# Fitting a helical minibinder to a DUF2479 protein

The target was a DUF2479 domain-containing protein from Eubacteriales, possibly just one domain of it. Its binding site combined a patch of strands, a loop leading into a helix, and a C-terminal helix with a short tail.

Target sequence: MKINEIKALDYQTDGDLLTIPFAETSVEAVLALDSAVLTVKTDAGDPVEVLAGYALKTATVAAADPTSVTAVYTRAVDGTAAALDTISARLVESEKENKLLKAQVSAATERSDFIEDCIAEMAVQVYNDEV

The starting design was a 79-residue minibinder that met this site with two helices: SREELEEKLRALRRFARKLRAQMMRVFGQYQAVRARAEAGEDDPLTQRERAILTRAFILLHGMYEETKARAEEVREALS

In silico complex, binder last:
Amino acid sequence: MKINEIKALDYQTDGDLLTIPFAETSVEAVLALDSAVLTVKTDAGDPVEVLAGYALKTATVAAADPTSVTAVYTRAVDGTAAALDTISARLVESEKENKLLKAQVSAATERSDFIEDCIAEMAVQVYNDEV
Amino acid sequence: SREELEEKLRALRRFARKLRAQMMRVFGQYQAVRARAEAGEDDPLTQRERAILTRAFILLHGMYEETKARAEEVREALS
Repeated sequence: MKINEIKALDYQTDGDLLTIPFAETSVEAVLALDSAVLTVKTDAGDPVEVLAGYALKTATVAAADPTSVTAVYTRAVDGTAAALDTISARLVESEKENKLLKAQVSAATERSDFIEDCIAEMAVQVYNDEV
Repeated sequence: SREELEEKLRALRRFARKLRAQMMRVFGQYQAVRARAEAGEDDPLTQRERAILTRAFILLHGMYEETKARAEEVREALS
């Protein structure tokens, strides 16, 4: 199977955790993967499942095979363990990035506010759709 | 073949229903995060979660509309 565009051997959900053993890839490719929406596809490329709202917690490279990368994701909303790991990483990098991020957030916030104003209307339409 | 198109239509509709279910879940999570921010718990982690959920919803919505459009094309080919 493939998840987005990367070969995966499987995926497993356990509560808030999602574990994916990726194959034929690199840790860099897995770190670059946009986990906001993960699309599960057959080897032929047909989408069969979707896993959304996850944030990467860890990526583990097998010592004997650097193309074998196991990713663990957690729910973005309430992963207390993921929040603690994320906070630790942010503390290390925050002094470097703080000045740059404030400028980026200001510009992105204006675009995000427009999108968020539309989300409730879209949710009502989707809820009422017949599929 | 007609059988192949019918199977494709069923698969597309099934996937559209999965996308809708995920959109409803993501929307619920988004509302919870927004409520935290409005209650004064709007730290950088909450802001990141809000951004991830907003992005997830927009991506899912685009995929949902595209999947519905593709299913309609197959349905018309069967009629």

Every structure and outcome here came from computational prediction, and none was measured. A script chose the edits and applied them to the best design so far, called the template. Edits always refer to binder residues.

## The middle of the binding face

Variant 1 combined F27L and L60R. Binder F27 had rested on target I119, A120 and A123 in the C-terminal helix, and binder L60 on target V37 and A52 in the strands. The variant came out behind in the prediction, and no reliable pose emerged. Either losing the ring or putting a charge on a nonpolar patch could have been responsible.

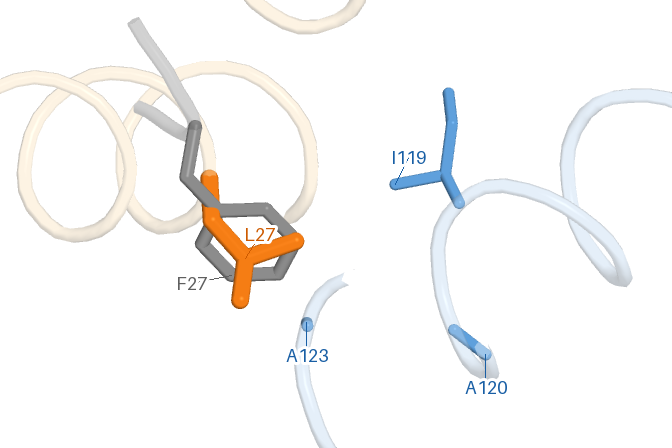
F27L beside target I119, A120 and A123, with the old side chain gray, the new one orange and target residues blue. Here and below, any dashes link polar atoms that lie close in one sampled model; some don't hold up in repeat predictions, and the text doesn't count them.

Variant 2 carried L19E, R20K and L60E. Binder L19 had touched target V50, and binder L60 target V37 and A52, while binder R20 lay against target V126 and hydrogen-bonded to the backbone of target D129. The set was predicted to weaken binding. Its placement was uncertain, but two carboxylates were probably poor partners for the hydrophobic strand surface.

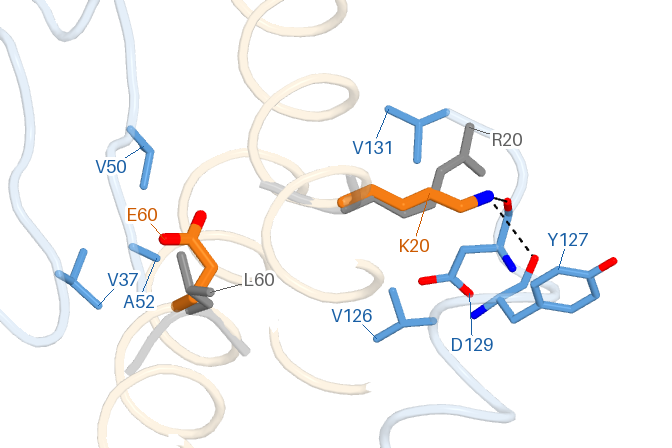
R20K and L60E with target V37, V50, A52, V126 and D129.

Variant 3 paired Q22L with F57L. Binder Q22 had contacted target V50 and hydrogen-bonded to the backbone of target A52, and binder F57 had covered target I119, M122 and A123. This variant was inferior by the score and lacked a trustworthy pose. Leucine offers neither glutamine's amide nor phenylalanine's broad surface, and either loss may have mattered.

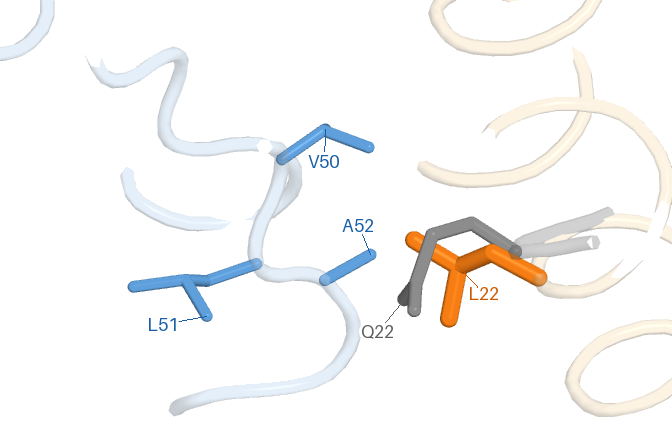
Q22L near target V50, L51 and A52.

Variant 4 introduced F57Y and L60M, where the phenylalanine had met target I119, M122 and A123 and the leucine target V37 and A52. It was predicted to strengthen binding and became the template.

Both new residues kept the old contacts. The tyrosine added a hydrogen bond to the backbone of target A123, and the methionine reached target V50. Elsewhere, binder R20 moved its backbone bonding from target D129 to V126 and Y127, binder I52 gained target G53, and binder M24 lost target A123 and V126. Extending contacts while preserving nonpolar packing probably helped, although neither edit was tested alone.

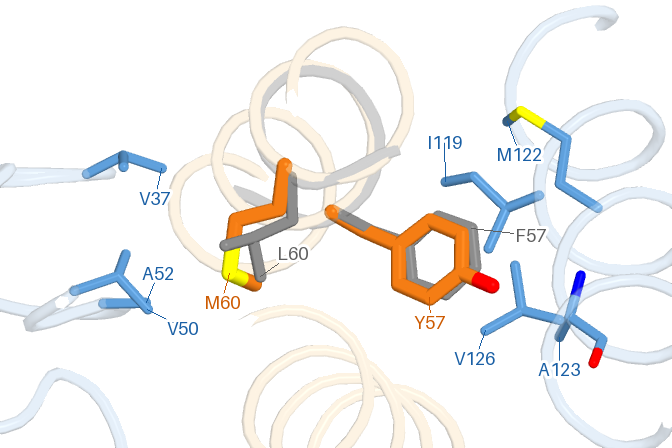
F57Y and L60M among target V37, V50, A52, I119, M122 and A123.

## Along the strands and the C-terminal helix

Variant 5 made the edits Q22D and I52L. In this template, binder Q22 touched target V50, and binder I52 sat against target G53 and A76. The pair was predicted to be damaging, and the complex could not be modelled with confidence. A short, charged aspartate may have suited the valine poorly, though leucine's different branching could also have contributed.

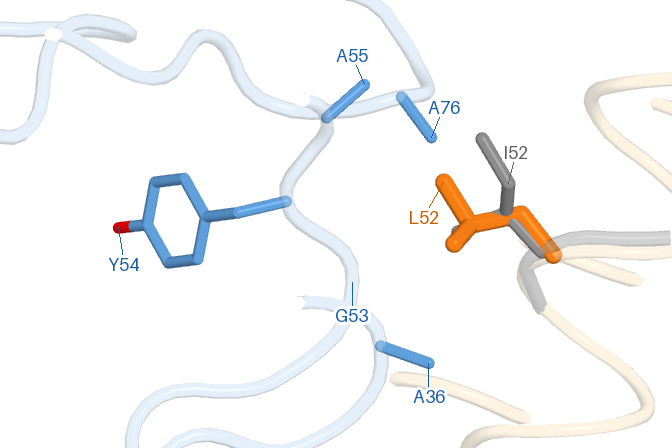
I52L, overlaid on the template's pose, near target G53, Y54 and A76.

Variant 6 combined Y30H and R55E. Binder Y30 had leaned on target E116, while binder R55 touched target A36 and formed a salt bridge with target D34. It was inferior by the score. The histidine kept its contact and gained a hydrogen bond to target E116, but the glutamate put negative charge beside target D34. Turning attraction into repulsion was the likeliest cost, although several other contacts also changed.

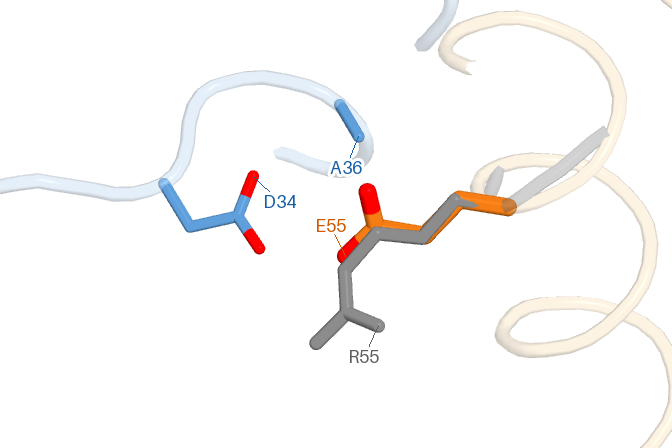
R55E next to target D34 and A36.

Variant 7 carried R48K and Y57W. Binder R48 had only grazed target A55, whereas binder Y57 contacted target I119, M122 and A123 and bonded to the A123 backbone. The prediction put this variant behind the template.

The lysine found no stable partner, and the tryptophan kept the packing without the hydrogen bond. Binder R50 gained a salt bridge to target D113, but binder I52 and H61 lost target G53 and M122, respectively. The larger ring perhaps fitted less well than tyrosine with its hydroxyl.

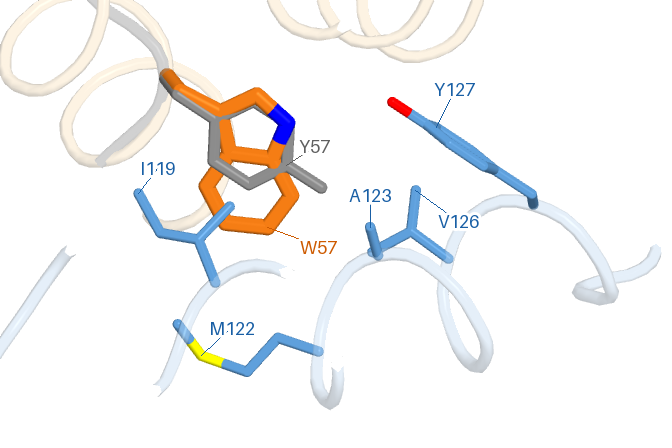
Y57W against target I119, M122, A123, V126 and Y127.

Variant 8 joined Q22M to Y57H, replacing the glutamine on target V50 and the tyrosine on target I119, M122 and A123. Binding was predicted to weaken. With no dependable pose, the cause stayed open, though histidine's smaller, more polar ring might have covered that helical patch less well.

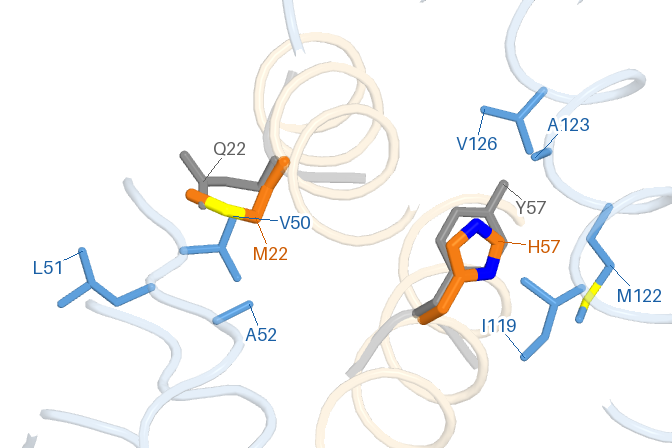
Y57H and Q22M with target V50, A52, I119, M122 and A123.

Variant 9 changed three neighbours through F15L, A16F and R17V. Binder F15 had lain across target P47, V48 and E49, while binder R17 contacted target V131 and binder A16 just brushed it. The result was far inferior by the score, with no credible placement. Removing a ring from the strand edge and adding bulk near the tail were both plausible causes.

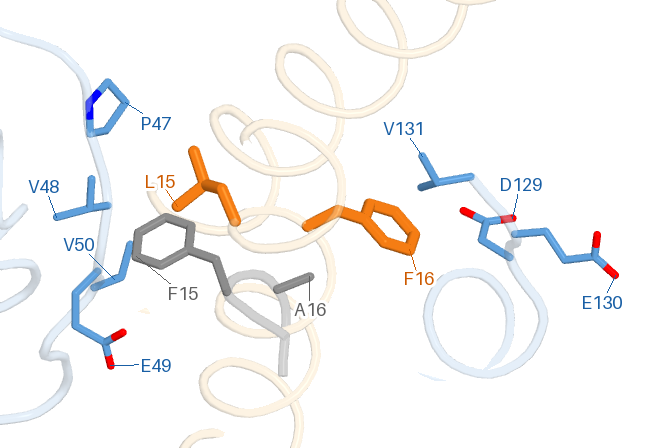
F15L and A16F with target P47, V48, E49 and V131.

Variant 10 introduced Q29F and A32K. Binder Q29 had touched target V77, and binder A32 had no consistent partner. It came out behind in the prediction, and its binding geometry was unresolved. A bulky ring or an extra positive charge may have been unwelcome in a region that included target R75.

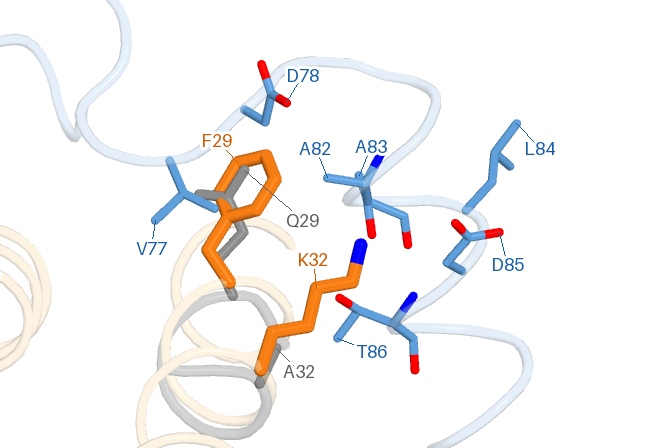
Q29F and A32K, overlaid on the template's pose, near target V77, D78 and L84.

Variant 11 paired Q22Y with R34N. Binder Q22 had rested on target V50, and binder R34 had formed a salt bridge with target E116. The edits were predicted to weaken binding greatly. No reliable pose was available, but crowding at the strands and loss of the charge pair could each have played a part.

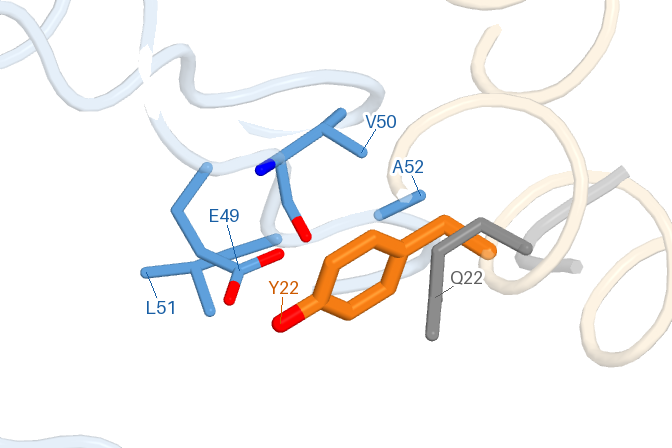
Q22Y, overlaid on the template's pose, beside target E49, V50, L51 and A52.

Variant 12 combined R55D and Y57F. The arginine had paired with target D34 and touched A36, and the tyrosine had held target I119, M122 and A123, including the backbone bond. This variant fell far behind in the prediction and could not be placed confidently. Phenylalanine had packed here in the starting design, so an acid near target D34 seemed the stronger suspect, possibly compounded by the missing hydroxyl.

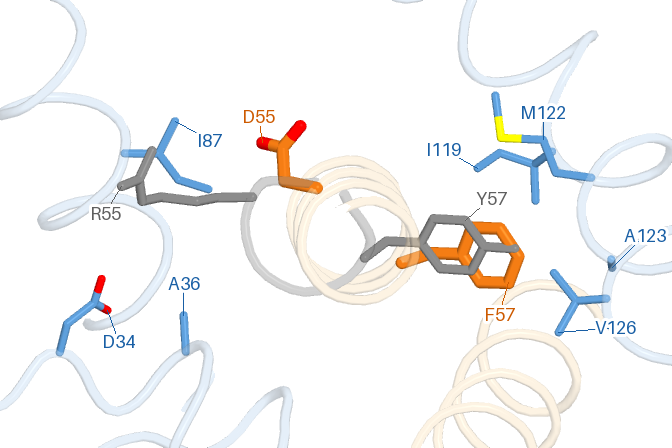
Y57F and R55D with target D34, A36, I119, M122 and A123.

Variant 13 carried L19I and M60Q. Both old residues had touched target V50, and the methionine also covered target V37 and A52. The pair was predicted to be severely damaging and gave no convincing pose. As with arginine and glutamate earlier, a polar group at binder position 60 probably mismatched the nonpolar strands, though isoleucine's effect could not be separated.

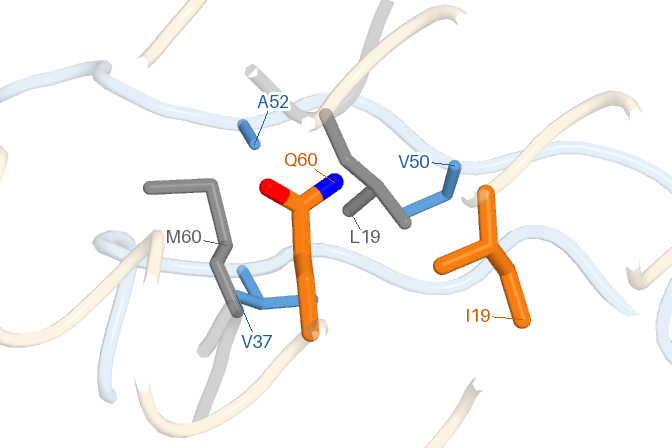
M60Q and L19I over target V37, V50 and A52.

## The ends of the binder's second helix

Variant 14 made the edits R48L and E49Q. Binder R48 had skimmed target A55, and binder E49 had lain against target A76 and V77. It was superior by the score and became the template.

The leucine contacted target V105, while the glutamine stayed on target V77 and hydrogen-bonded to the backbone of target A76. Binder M24 regained target A123 and V126, and binder K68 lost target V131. Unlike a carboxylate, an amide can donate a hydrogen bond to a backbone carbonyl, which may have helped alongside the added nonpolar contact.

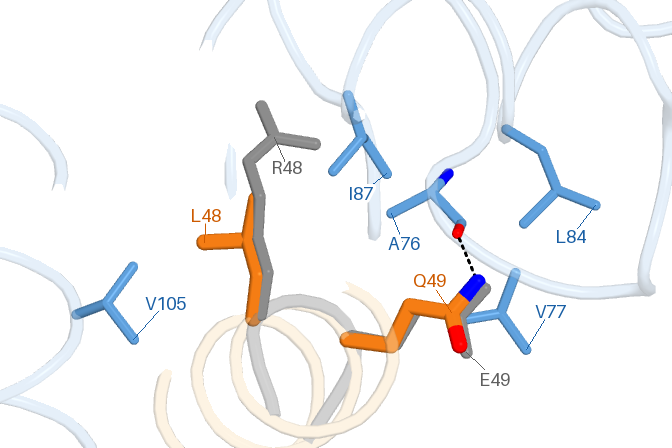
E49Q and R48L with target A76, V77, L84, I87 and V105.

Variant 15 paired M63Q with E72R. Binder M63 had touched target V37 and T39, whereas binder E72 made no lasting contact. It came out ahead in the prediction, and both edits were carried forward. The glutamine hydrogen-bonded to target T39, suggesting that this edge of the strand patch suited a polar partner. The arginine still had no steady partner, so contacts did not explain any contribution from it.

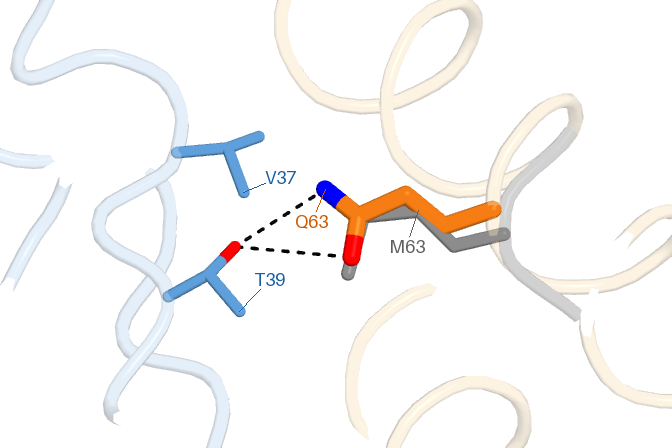
M63Q beside target V37 and T39.

## The binder's first helix and its neighbours

Variant 16 combined F15V and V26L. Binder F15 had spanned target P47, V48 and E49, and binder V26 had made only glancing contact with target A52. Binding was predicted to weaken sharply, and the pose was uncertain. This second setback with a smaller residue at position 15 suggested that the ring mattered, though the longer leucine might also have crowded the strands.

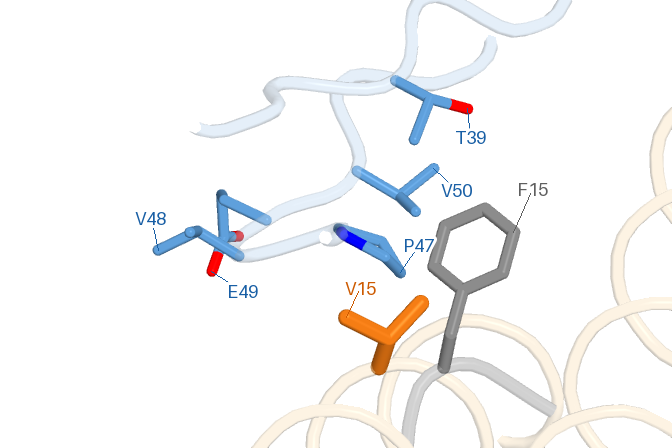
F15V near target P47, V48, E49 and V50.

Variant 17 introduced F15Y and R25M. The phenylalanine had covered target P47, V48 and E49, and the arginine had bonded to the backbone of target A52 while lying near the like-charged target R75. It was inferior by the score.

The tyrosine kept the ring's contacts and added target V50, and the methionine rested on target R75. Losing the backbone bond, or taking a hydroxyl out of water, may have outweighed the relief of repulsion.

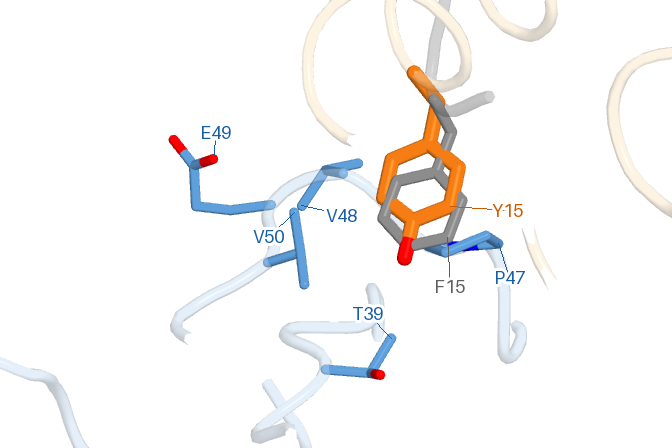
F15Y with target T39, P47, V48, E49 and V50.

Variant 18 carried Q29D, L45V and H61A. Binder Q29 had touched target V77, binder L45 target L84 and I87, and binder H61 target M122. The set was predicted to be advantageous and became the template.

The aspartate kept target V77 and formed a salt bridge with target R75, the valine met target A81 and L84, and the alanine scarcely reached target M122. Binder Q22 bonded to the backbone of target A52 again, and binder V26 and V33 gained target A52 and V77, while binder I52 and L53 lost target G53 and V77, respectively. The new charge pair was a plausible reason, but no edit was isolated.

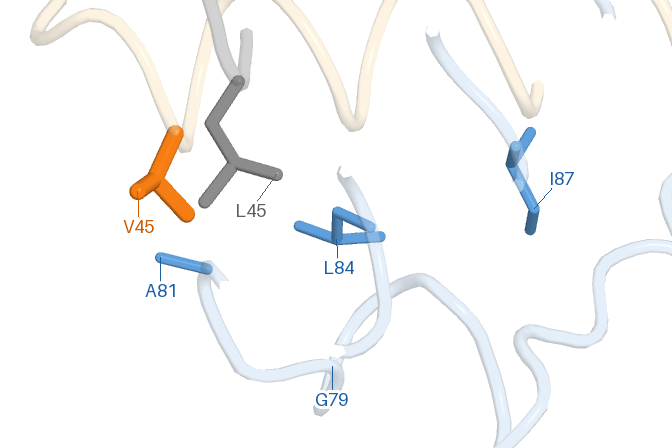
L45V among target G79, A81, L84 and I87.

Variant 19 joined Y30W to I58D. Binder Y30 had contacted target E116 and I119, and binder I58 target I115. The edits were predicted to be tolerated, with about the same standing, and the template was kept. Neither new residue held a steady contact, the pose shifted, and binder M24 and F27 lost contacts on the target's C-terminal helix. The contacts did not explain why the outcome stayed level.

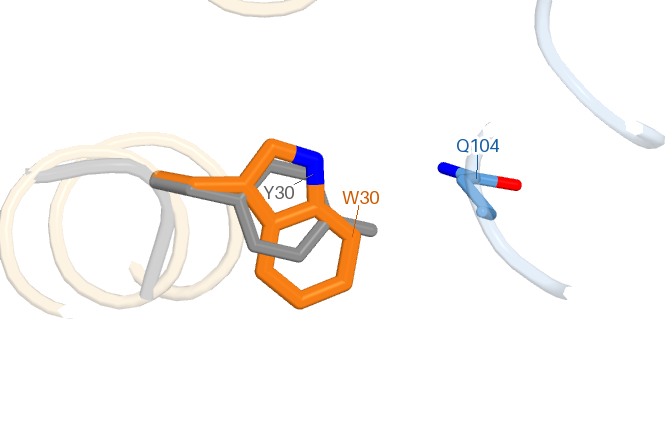
Y30W with target Q104, the template overlaid on the variant's pose.

## The interface as a whole

The best design was variant 18, which had accumulated Q29D, L45V, R48L, E49Q, F57Y, L60M, H61A, M63Q and E72R. It was far superior to the start by the score, and its interface was predicted with confidence. In this model, binder L48 lay on target L84 and S88 instead of V105.

Final sequence: SREELEEKLRALRRFARKLRAQMMRVFGDYQAVRARAEAGEDDPVTQLQRAILTRAYILMAGQYEETKARAREVREALS

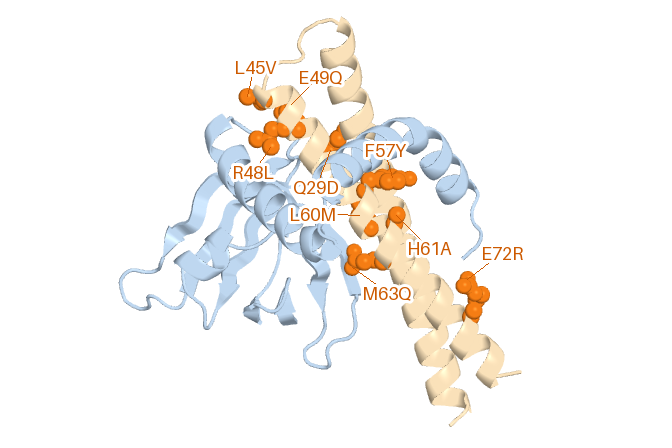
The final complex, with the target pale blue, the binder pale orange and side chains that differ from the start as orange spheres.

The predictions favored nonpolar cover for two target surfaces. On the strands, that meant phenylalanine at binder position 15, leucine at 19 and methionine at 60. On the C-terminal helix, it meant phenylalanine at binder position 27 and tyrosine at 57, whose hydroxyl reached the target backbone.

Around those surfaces, they favored glutamines at binder positions 22, 49 and 63, bonding to target A52, the A76–V77 backbone and T39, respectively. They also favored complementary charges, with binder R55 facing target D34 and binder D29 facing target R75.

Because edits always came in groups, these preferences remained inferences. The changes the predictions most consistently disfavored were a charged or polar residue at binder position 60, an acid at 55, a smaller side chain at 15, and replacement of binder Q22 or Y57.